# Mutating an antibody Fv against a bacterial cold shock domain

The site on this bacterial cold shock domain-containing protein sets exposed aromatic side chains on β-strands beside loops rich in arginine. A binder has to cover flat rings while accommodating flexible, positively charged neighbors. All structures and binding outcomes here are computational estimates, and none has been measured.

Target sequence: MPRGVIKYFSERRGYGFIECDTDQRIFVHHSEIKGEGYRTLREGQVVRFDVRESKRGLEAVNVHKL

Starting Fv: VH: QVQLQESGPGLVKPSETLSLTCTVSGGSVSSSGYLWGWIRQPPGKGLEWIGSINDNGKPTYNPSLKSRVTISVDTSKNQFSLKMNSMTAADTAVYYCARYYVEAIDVQEGIDLEYPDYWGQGTLVTVSS VL: QSALTQPPSVSGAPGQRVAISCTGSSASIGPGNLVHWYQQLPRTAPKLLIYGANNRASGVPDRFSGSQSGTSASLVITGLQPEDEADYFCQSVNSTTEEDVFGTGTKVTVL

The predicted pose of the binder on its target:
């Protein structure tokens, strides 16, 4: 399960991106955030996730805050 | 095709609260990829963004208005609403509801789209003593 | 609230070309801050004209075009028609404040 750090997350837009060790940015939507409470992320948050391919490139699914 | 229709009073007394509702048809307020927003235009003047609400229920407000504005959504009626407290004559304007299209078009370069692609017809709200 | 700067008015004869500038800061206009354009006919709601700097919305004639460079954007109308007489607004999202920001507006007069 890949790990990365939230570089940007807009609560207004409901999405952001994860930066990985490979210098790749991976899209994350609030609906993929797992766990209790309001589904949001903050810059600097470390996450674990799965990856799928979509029309906009790689996307994170099953995102867990660490 | 999505359509938006504002409803609410056209006349509000000073210091009272404005309540407006936008009814959405041809689409859902719960759909991802959209925000639901309010924009106003004083007579003969420019456009001012009031705020918006996303599909996660998170509102965002113009900082100059934030202290007296509430935007909410009622998914069962497919509506979203504006409440603005402490109205004054300076708040006299045409009030529009709008759907904002939102898309991350280039994640690597950090390029996003966010713009109101559909507007209601607008409703004039006059604040008069 | 900061507005994007537009000329108050421009005019042209039928068939001529007019251009409307929209000027902001690096926080409001740039590669990550695309400009959108709206036409507002008298007593009507604004209507989307151009999105993402240079894409025409559905049903918008080819005589309307948009461009963006640096901290400025431009809407160009070629082959000006009487029905193009309207107010035109630019709009973007400020990346620092995350506010939706409209331009000051430009009245186009067809002579």
């Amino acid at each position: 399960m890949p790990r990365g750090v939230i570089k940007y997350f807009s609560e207004r837009r409901g999405y952001g991106f994860i930066e990985c060790d490979t210098d790749q940015r991976i899209f994350v939507h609030h609906s993929e955030i797992k766990g209790e409470g309001y589904r949001t992320l903050r810059e600097g948050q470390v996450v674990r996730f799965d990856v799928r391919e979509s029309k906009r490139g790689l996307e994170a699914v099953n995102v867990h805050k660490l | 095709q999505v359509q938006l229709q504002e409803s609410g009073p056209g006349l509000v007394k000073p210091s009272e609260t404005l309540s407006l509702t936008c009814t959405v048809s041809g689409g859902s307020v719960s759909s991802s990829g959209y925000l639901w927003g309010w924009i106003r235009q004083p007579p003969g003047k420019g456009l001012e963004w009031i705020g918006s609400i996303n599909d996660n229920g998170k509102p965002t407000y113009n900082p100059s208005l934030k202290s007296r504005v509430t935007i909410s959504v009622d998914t069962s009626k497919n509506q979203f609403s504006l409440k603005m407290n402490s109205m004054t004559a300076a708040d006299t304007a045409v009030y529009y509801c709008a759907r904002y299209y939102v898309e991350a078009i280039d994640v690597q370069e950090g390029i996003d789209l966010e713009y109101p692609d559909y507007w209601g017809q607008g409703t004039l709200v006059t604040v008069s003593s | 609230q900061s507005a994007l700067t537009q000329p108050p008015s421009v005019s042209g004869a039928p068939g001529q070309r007019v251009a409307i500038s929209c000027t902001g800061s690096s926080a409001s206009i740039g590669p990550g801050n695309l400009v959108h354009w709206y036409q507002q006919l008298p007593r009507t709601a604004p209507k989307l004209l151009i999105y993402g700097a240079n894409n025409r919305a559905s049903g918008v004639p080819d005589r309307f075009s948009g461009s963006q460079s640096g901290t400025s954007a431009s809407l160009v109308i070629t082959g000006l028609q009487p029905e193009d007489e309207a107010d035109y607004f630019c709009q973007s999202v400020n990346s620092t404040t995350e506010e939706d920001v409209f331009g000051t507006g430009t009245k186009v007069t067809v002579l």

Numbering is sequential along each chain. Binder residues are marked HC (heavy chain) or LC (light chain), and unmarked residues belong to the target.

In the starting model, CDR-H3 lies across Tyr15, Phe17 and Phe27 and forms salt bridges with Arg12 and Arg13. CDR-H2 reaches Glu11, His30 and Tyr38. Each trial is compared with the reference, the best design so far, which begins as this Fv.

## Trial 1: HC T60I and LC V93T

HC Thr60 in CDR-H2 rests against Arg12, while LC Val93 in CDR-L3 only grazes Arg12 and Arg13. The mutations remove a hydroxyl from the first position and add one to the second.

Predicted affinity decreases, and the pair is dropped. Both new residues make the same contacts as the old ones, so contacts explain neither the loss nor which mutation causes it.

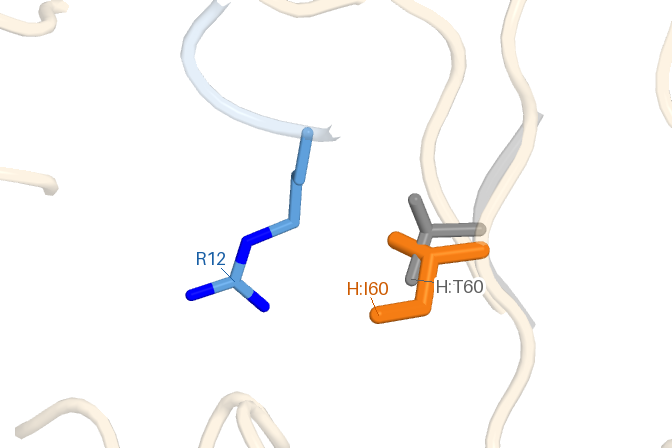
HC T60I beside target Arg12, with the old side chain in gray, the new one in orange and the target in blue. Throughout, dashed lines are the polar contacts of just the one model drawn; the text follows the consensus of the predictions, so the two can differ.

## Trial 2: HC Q108W and HC D112W

Both positions are in CDR-H3. HC Gln108 lies against Arg25 and hydrogen-bonds to its backbone. HC Asp112 contacts Arg13 and Tyr15, with a salt bridge to the former and a hydrogen bond to the latter.

The double mutant ranks far worse and is discarded. The model gives no reliable placement for the complex. Two bulky indoles may crowd the loop while removing its polar anchors, but their effects cannot be separated.

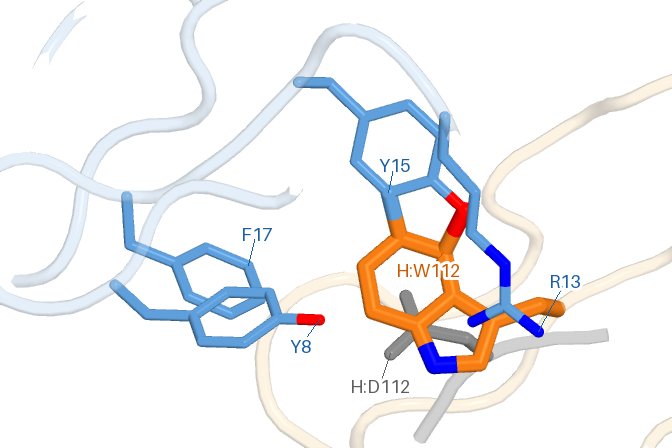
HC D112W with target Tyr8, Arg13, Tyr15 and Phe17.

## Trial 3: HC D112M

Here HC Asp112 changes alone, so a flexible, nonpolar methionine replaces the partner of Arg13 and Tyr15.

Predicted affinity is much lower, and the reference stands. Again the binding geometry is uncertain. Methionine hydrogen-bonds poorly, which suggests that this position needs a polar group able to engage its neighbors.

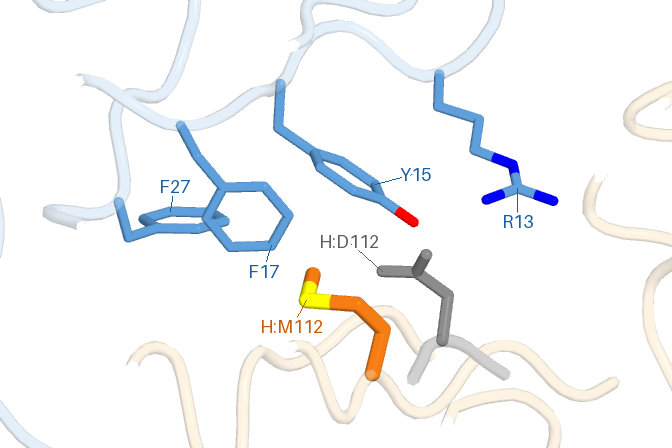
HC D112M with target Arg13, Tyr15, Phe17 and Phe27.

## Trial 4: HC N54Y

HC Asn54 in CDR-H2 hydrogen-bonds to the backbone of Glu11 and Arg12.

Tyrosine is predicted to be neutral and is not retained. It contacts Arg13, Gly14 and His30 and hydrogen-bonds to the Arg39 backbone. HC Asn56 gains contacts with Arg39 but loses its His30 contact and Tyr38 hydrogen bond, and HC Asp55 loses its bond to His30. The gains and losses appear to cancel.

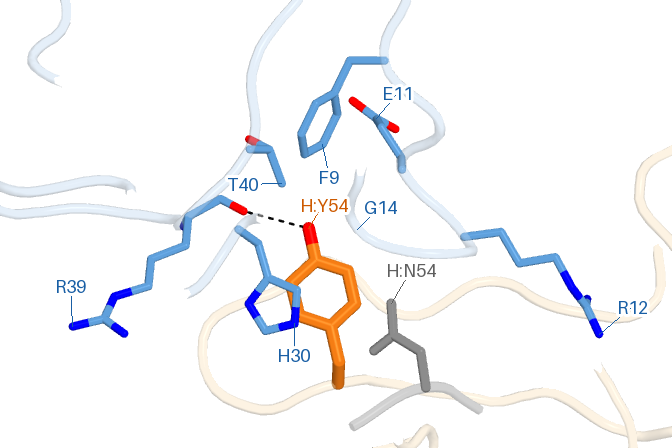
HC N54Y amid target Glu11, Arg12, Gly14, His30 and Arg39.

## Trial 5: HC S32Y and HC E114W

HC Ser32 in CDR-H1 just brushes His29. HC Glu114 in CDR-H3 sits against Arg12 and Arg13 and forms salt bridges with both.

The pair is expected to reduce affinity sharply and is dropped. No dependable bound arrangement emerges. Losing a carboxylate between two arginines is a plausible cause, although the added tyrosine could also interfere.

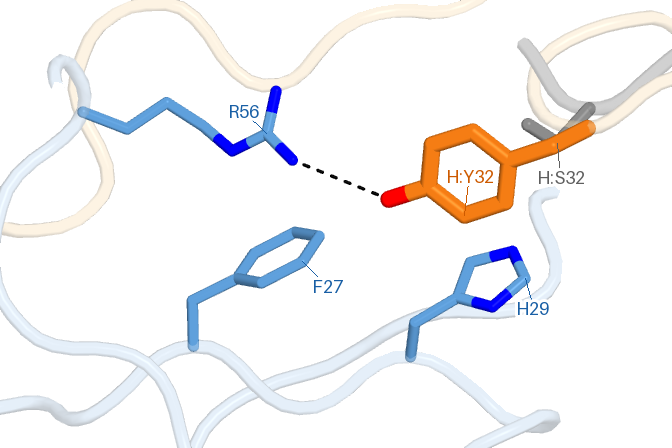
HC S32Y near target Phe27, His29 and Arg56.

## Trial 6: HC S52T

HC Ser52 in CDR-H2 has only marginal contact with Arg12. Threonine keeps the hydroxyl and adds a methyl group.

Predicted affinity is essentially unchanged, so serine stays. Threonine is just as peripheral, probably too far out for the methyl to matter. A hydrogen bond appears between LC Glu98 and Ser10 without evident benefit.

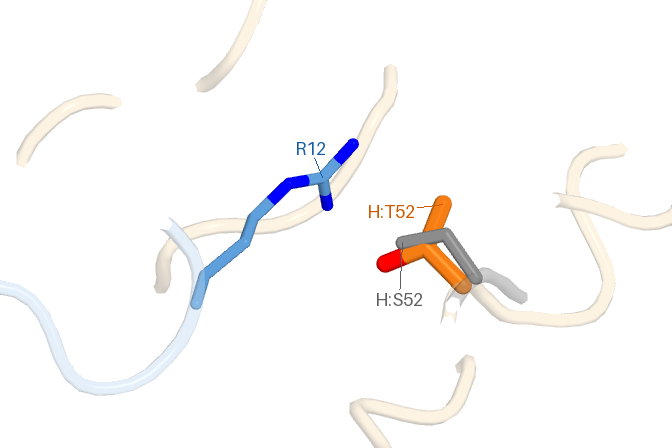
HC S52T beside target Arg12.

## Trial 7: HC D112H and LC E99K

Histidine replaces HC Asp112, the salt-bridge partner of Arg13 and hydrogen-bond partner of Tyr15. In CDR-L3, the charge is reversed at LC Glu99, which only skims Arg12.

Predicted affinity increases, and this design becomes the reference. HC His112 gives up the salt bridge but keeps the Tyr15 hydrogen bond and nestles among Tyr8, Arg13, Tyr15 and Phe17. LC Lys99 remains peripheral. HC Ala104 gains Phe17, HC Val107 trades Phe27 for Ile26, and LC Glu98 bonds to Ser10.

A compact imidazole could suit this spot by offering both a ring face and hydrogen bonding, a combination methionine lacks. This trial alone cannot divide the credit between the two mutations.

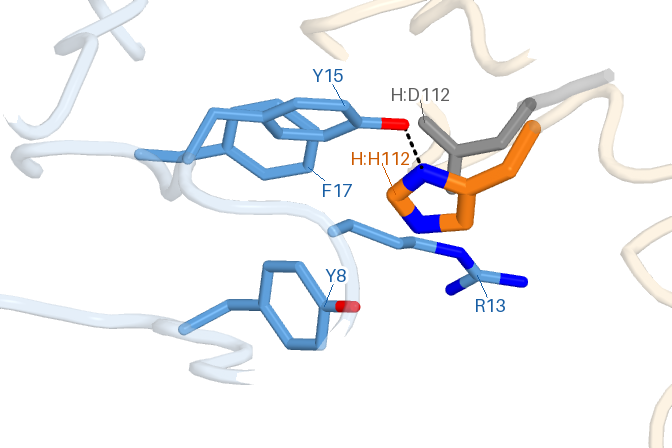
HC D112H with target Tyr8, Arg13, Tyr15 and Phe17.

## Trial 8: HC A104G

In the reference, HC Ala104 in CDR-H3 contacts Tyr15, Phe17 and Phe27, and its backbone hydrogen-bonds to Tyr15.

The glycine variant ranks worse and is set aside. Its backbone keeps the Tyr15 bond and adds one to Arg56, but the packing against all three rings disappears. HC His112 loses Phe17, and HC Val107 exchanges Arg25 and Ile26 for Phe27. LC Glu98 gains a salt bridge with Arg12. The alanine methyl probably fills a small hydrophobic hollow, and glycine may also loosen the loop.

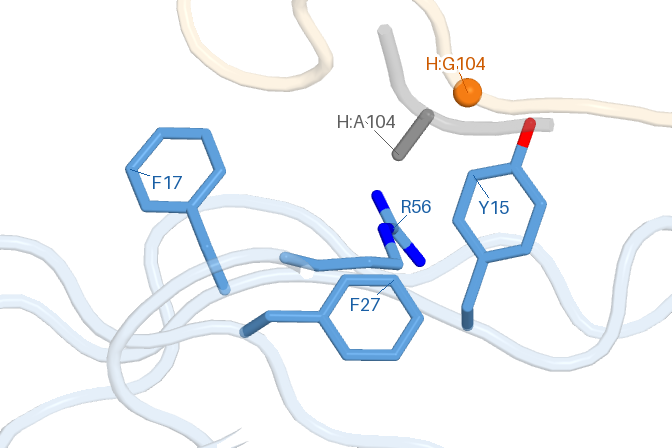
HC A104G with target Tyr15, Phe17, Phe27 and Arg56.

## Trial 9: HC E114D

HC Glu114 forms salt bridges with Arg12 and Arg13. Aspartate carries the same charge on a side chain one methylene shorter.

The mutation is predicted to be beneficial and joins the reference. HC Asp114 keeps both salt bridges and adds packing against Arg13. LC Val93 now settles against Arg12, and HC Asp55 against His30. The shorter acid may allow a closer fit, with less flexibility to lose on binding.

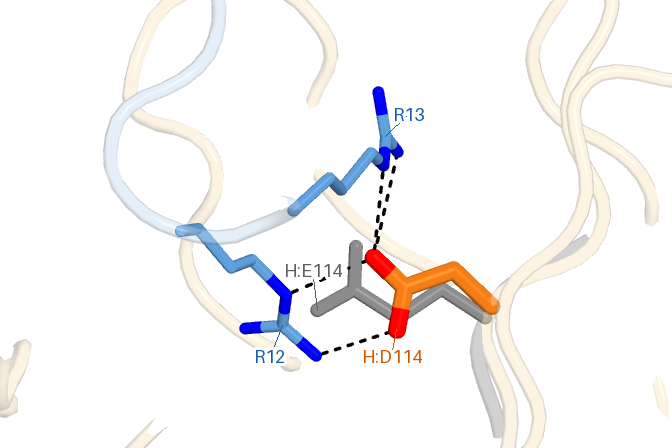
HC E114D with target Arg12 and Arg13.

## Trial 10: LC S95D

LC Ser95 lies in CDR-L3 and makes no persistent contact with the target.

Adding the negative charge leaves predicted affinity about level, and the mutation is not kept. Aspartate also finds no partner, apparently lying too far from the arginines to help.

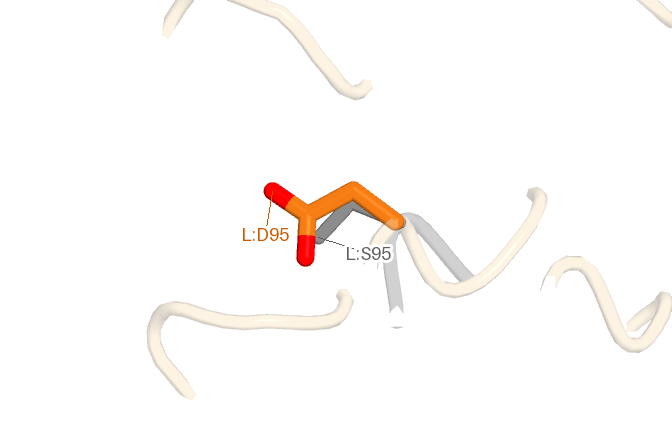
LC S95D, with no target residue close enough to be drawn.

## Trial 11: HC V102Y and LC E98W

HC Val102 in CDR-H3 only grazes Arg13 in the current reference. LC Glu98 in CDR-L3 hydrogen-bonds to Tyr8 and Ser10, forms a salt bridge with Arg13, and bonds to Arg12 through its own backbone.

Predicted affinity decreases steeply, and both mutations are discarded. HC Tyr102 contacts Arg13 and Tyr15 and bonds to the Arg13 backbone. LC Trp98 lies against Ser10, Arg12 and Arg13 but makes none of the glutamate's polar interactions. HC Glu103 loses its backbone bond to Tyr15, HC Ala104 loses Phe17 and HC Asp55 loses packing against His30, while HC Val107 regains Phe27. The new ring contacts seem a poor trade for the polar network, though either mutation could be responsible.

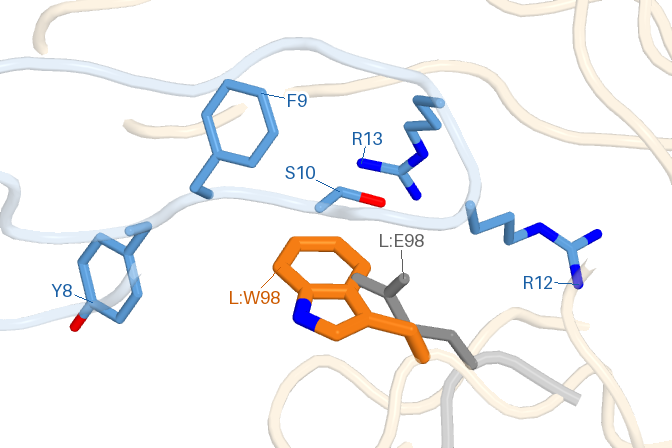
LC E98W with target Tyr8, Ser10, Arg12 and Arg13.

## Trial 12: LC T96K

LC Thr96 in CDR-L3 has no lasting contact with the target.

The lysine variant ranks about the same, and threonine is retained. Lysine also stays clear of the target, which probably explains why its positive charge is tolerated.

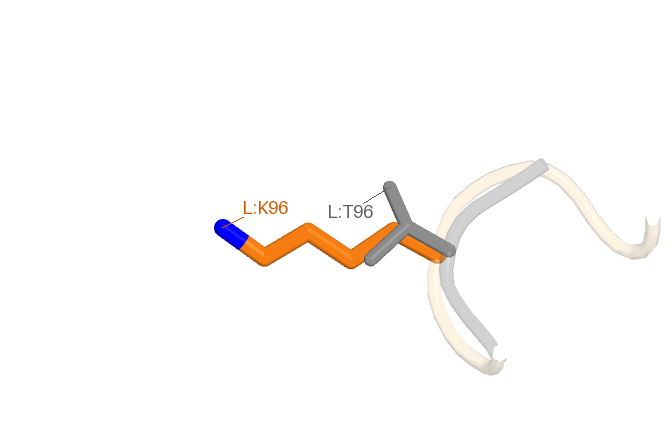
LC T96K, with no target residue within drawing range.

## Trial 13: LC N55K and LC K99E

LC Asn55 in CDR-L2 makes no stable target contact. LC Lys99, at the fringe of Arg12, reverts to its original glutamate.

Together they are predicted to be neutral, and the reference is unchanged. LC Lys55 finds no partner, and LC Glu99 only skims Arg12. Unless the two effects cancel, the charge at LC position 99 matters little, which points to HC D112H as the likely source of the gain in trial 7.

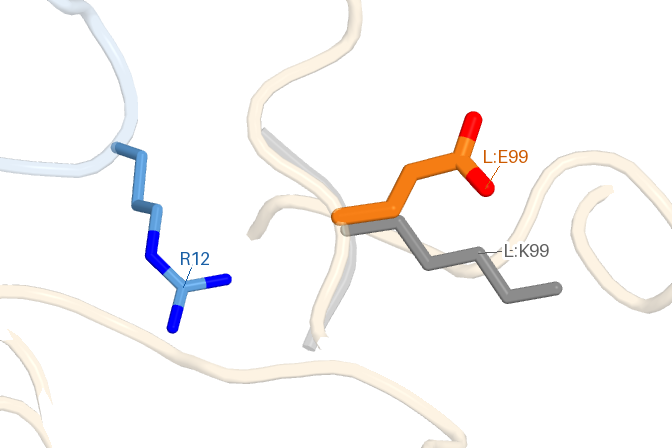
LC K99E beside target Arg12.

## Trial 14: LC N55K and LC S95D

This trial pairs opposite charges at LC Asn55 and LC Ser95, neither of which holds a contact with the target.

Predicted affinity is about the same, and neither is carried forward. Both new side chains stay off the interface, consistent with the earlier neutral trials at these positions.

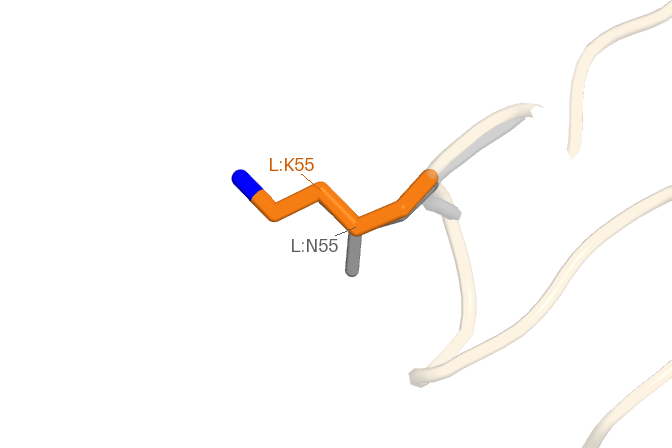
LC N55K, with no target residue near enough to be shown.

## Trial 15: HC T60I and HC A104E

HC Thr60 rests against Arg12. HC Ala104 meets Tyr15, Phe17 and Phe27 and makes a backbone hydrogen bond to Tyr15.

The combination is predicted to be deleterious and is dropped. HC Ile60 contacts Glu11 as well as Arg12. HC Glu104 keeps the backbone bond and its contacts with Tyr15 and Phe27 but loses Phe17, and HC Val107 loses Ile26. A carboxylate may be poorly suited to this aromatic patch. However, HC T60I also appears in the lower-ranked pair of trial 1, so the cause remains unresolved.

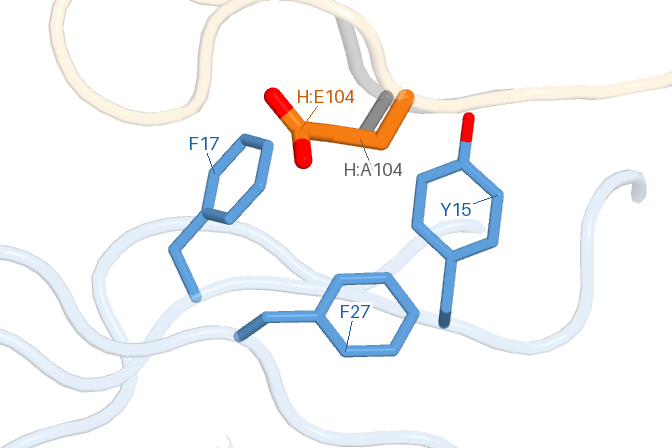
HC A104E with target Tyr15, Phe17 and Phe27.

## The resulting design

The best design is the reference from trial 9, carrying HC D112H, HC E114D and LC E99K. It ranks far better than the starting Fv, and its interface is modelled with confidence.

Final Fv: VH: QVQLQESGPGLVKPSETLSLTCTVSGGSVSSSGYLWGWIRQPPGKGLEWIGSINDNGKPTYNPSLKSRVTISVDTSKNQFSLKMNSMTAADTAVYYCARYYVEAIDVQEGIHLDYPDYWGQGTLVTVSS VL: QSALTQPPSVSGAPGQRVAISCTGSSASIGPGNLVHWYQQLPRTAPKLLIYGANNRASGVPDRFSGSQSGTSASLVITGLQPEDEADYFCQSVNSTTEKDVFGTGTKVTVL

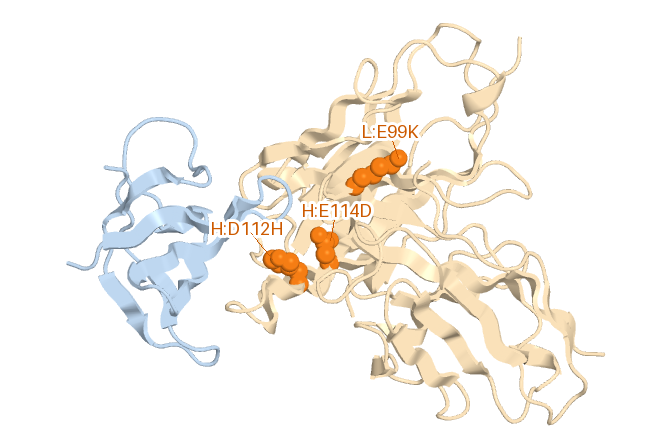
The final complex, with the target in pale blue, the binder in pale orange and the side chains that differ from the start as orange spheres.

## What this target wants from a binder

On the aromatic face, the predictions favor compact side chains in CDR-H3. Histidine at HC 112 contacts Tyr8, Tyr15 and Phe17 while hydrogen-bonding to Arg13 and Tyr15. Alanine at HC 104 supplies a methyl to the ring cluster, and HC Val107 and HC Gln108 extend the interface to Arg25.

At Arg12 and Arg13, the predictions favor well-placed acids: aspartate over glutamate at HC 114, with glutamate retained at LC 98. CDR-H2 adds polar contacts around His30 and Tyr38, while charge changes at peripheral LC positions make little predicted difference.

The predictions argue against methionine at HC 112 and glycine at HC 104. They also warn against replacing polar anchors with tryptophan, although every such mutation is tested alongside a second aromatic substitution.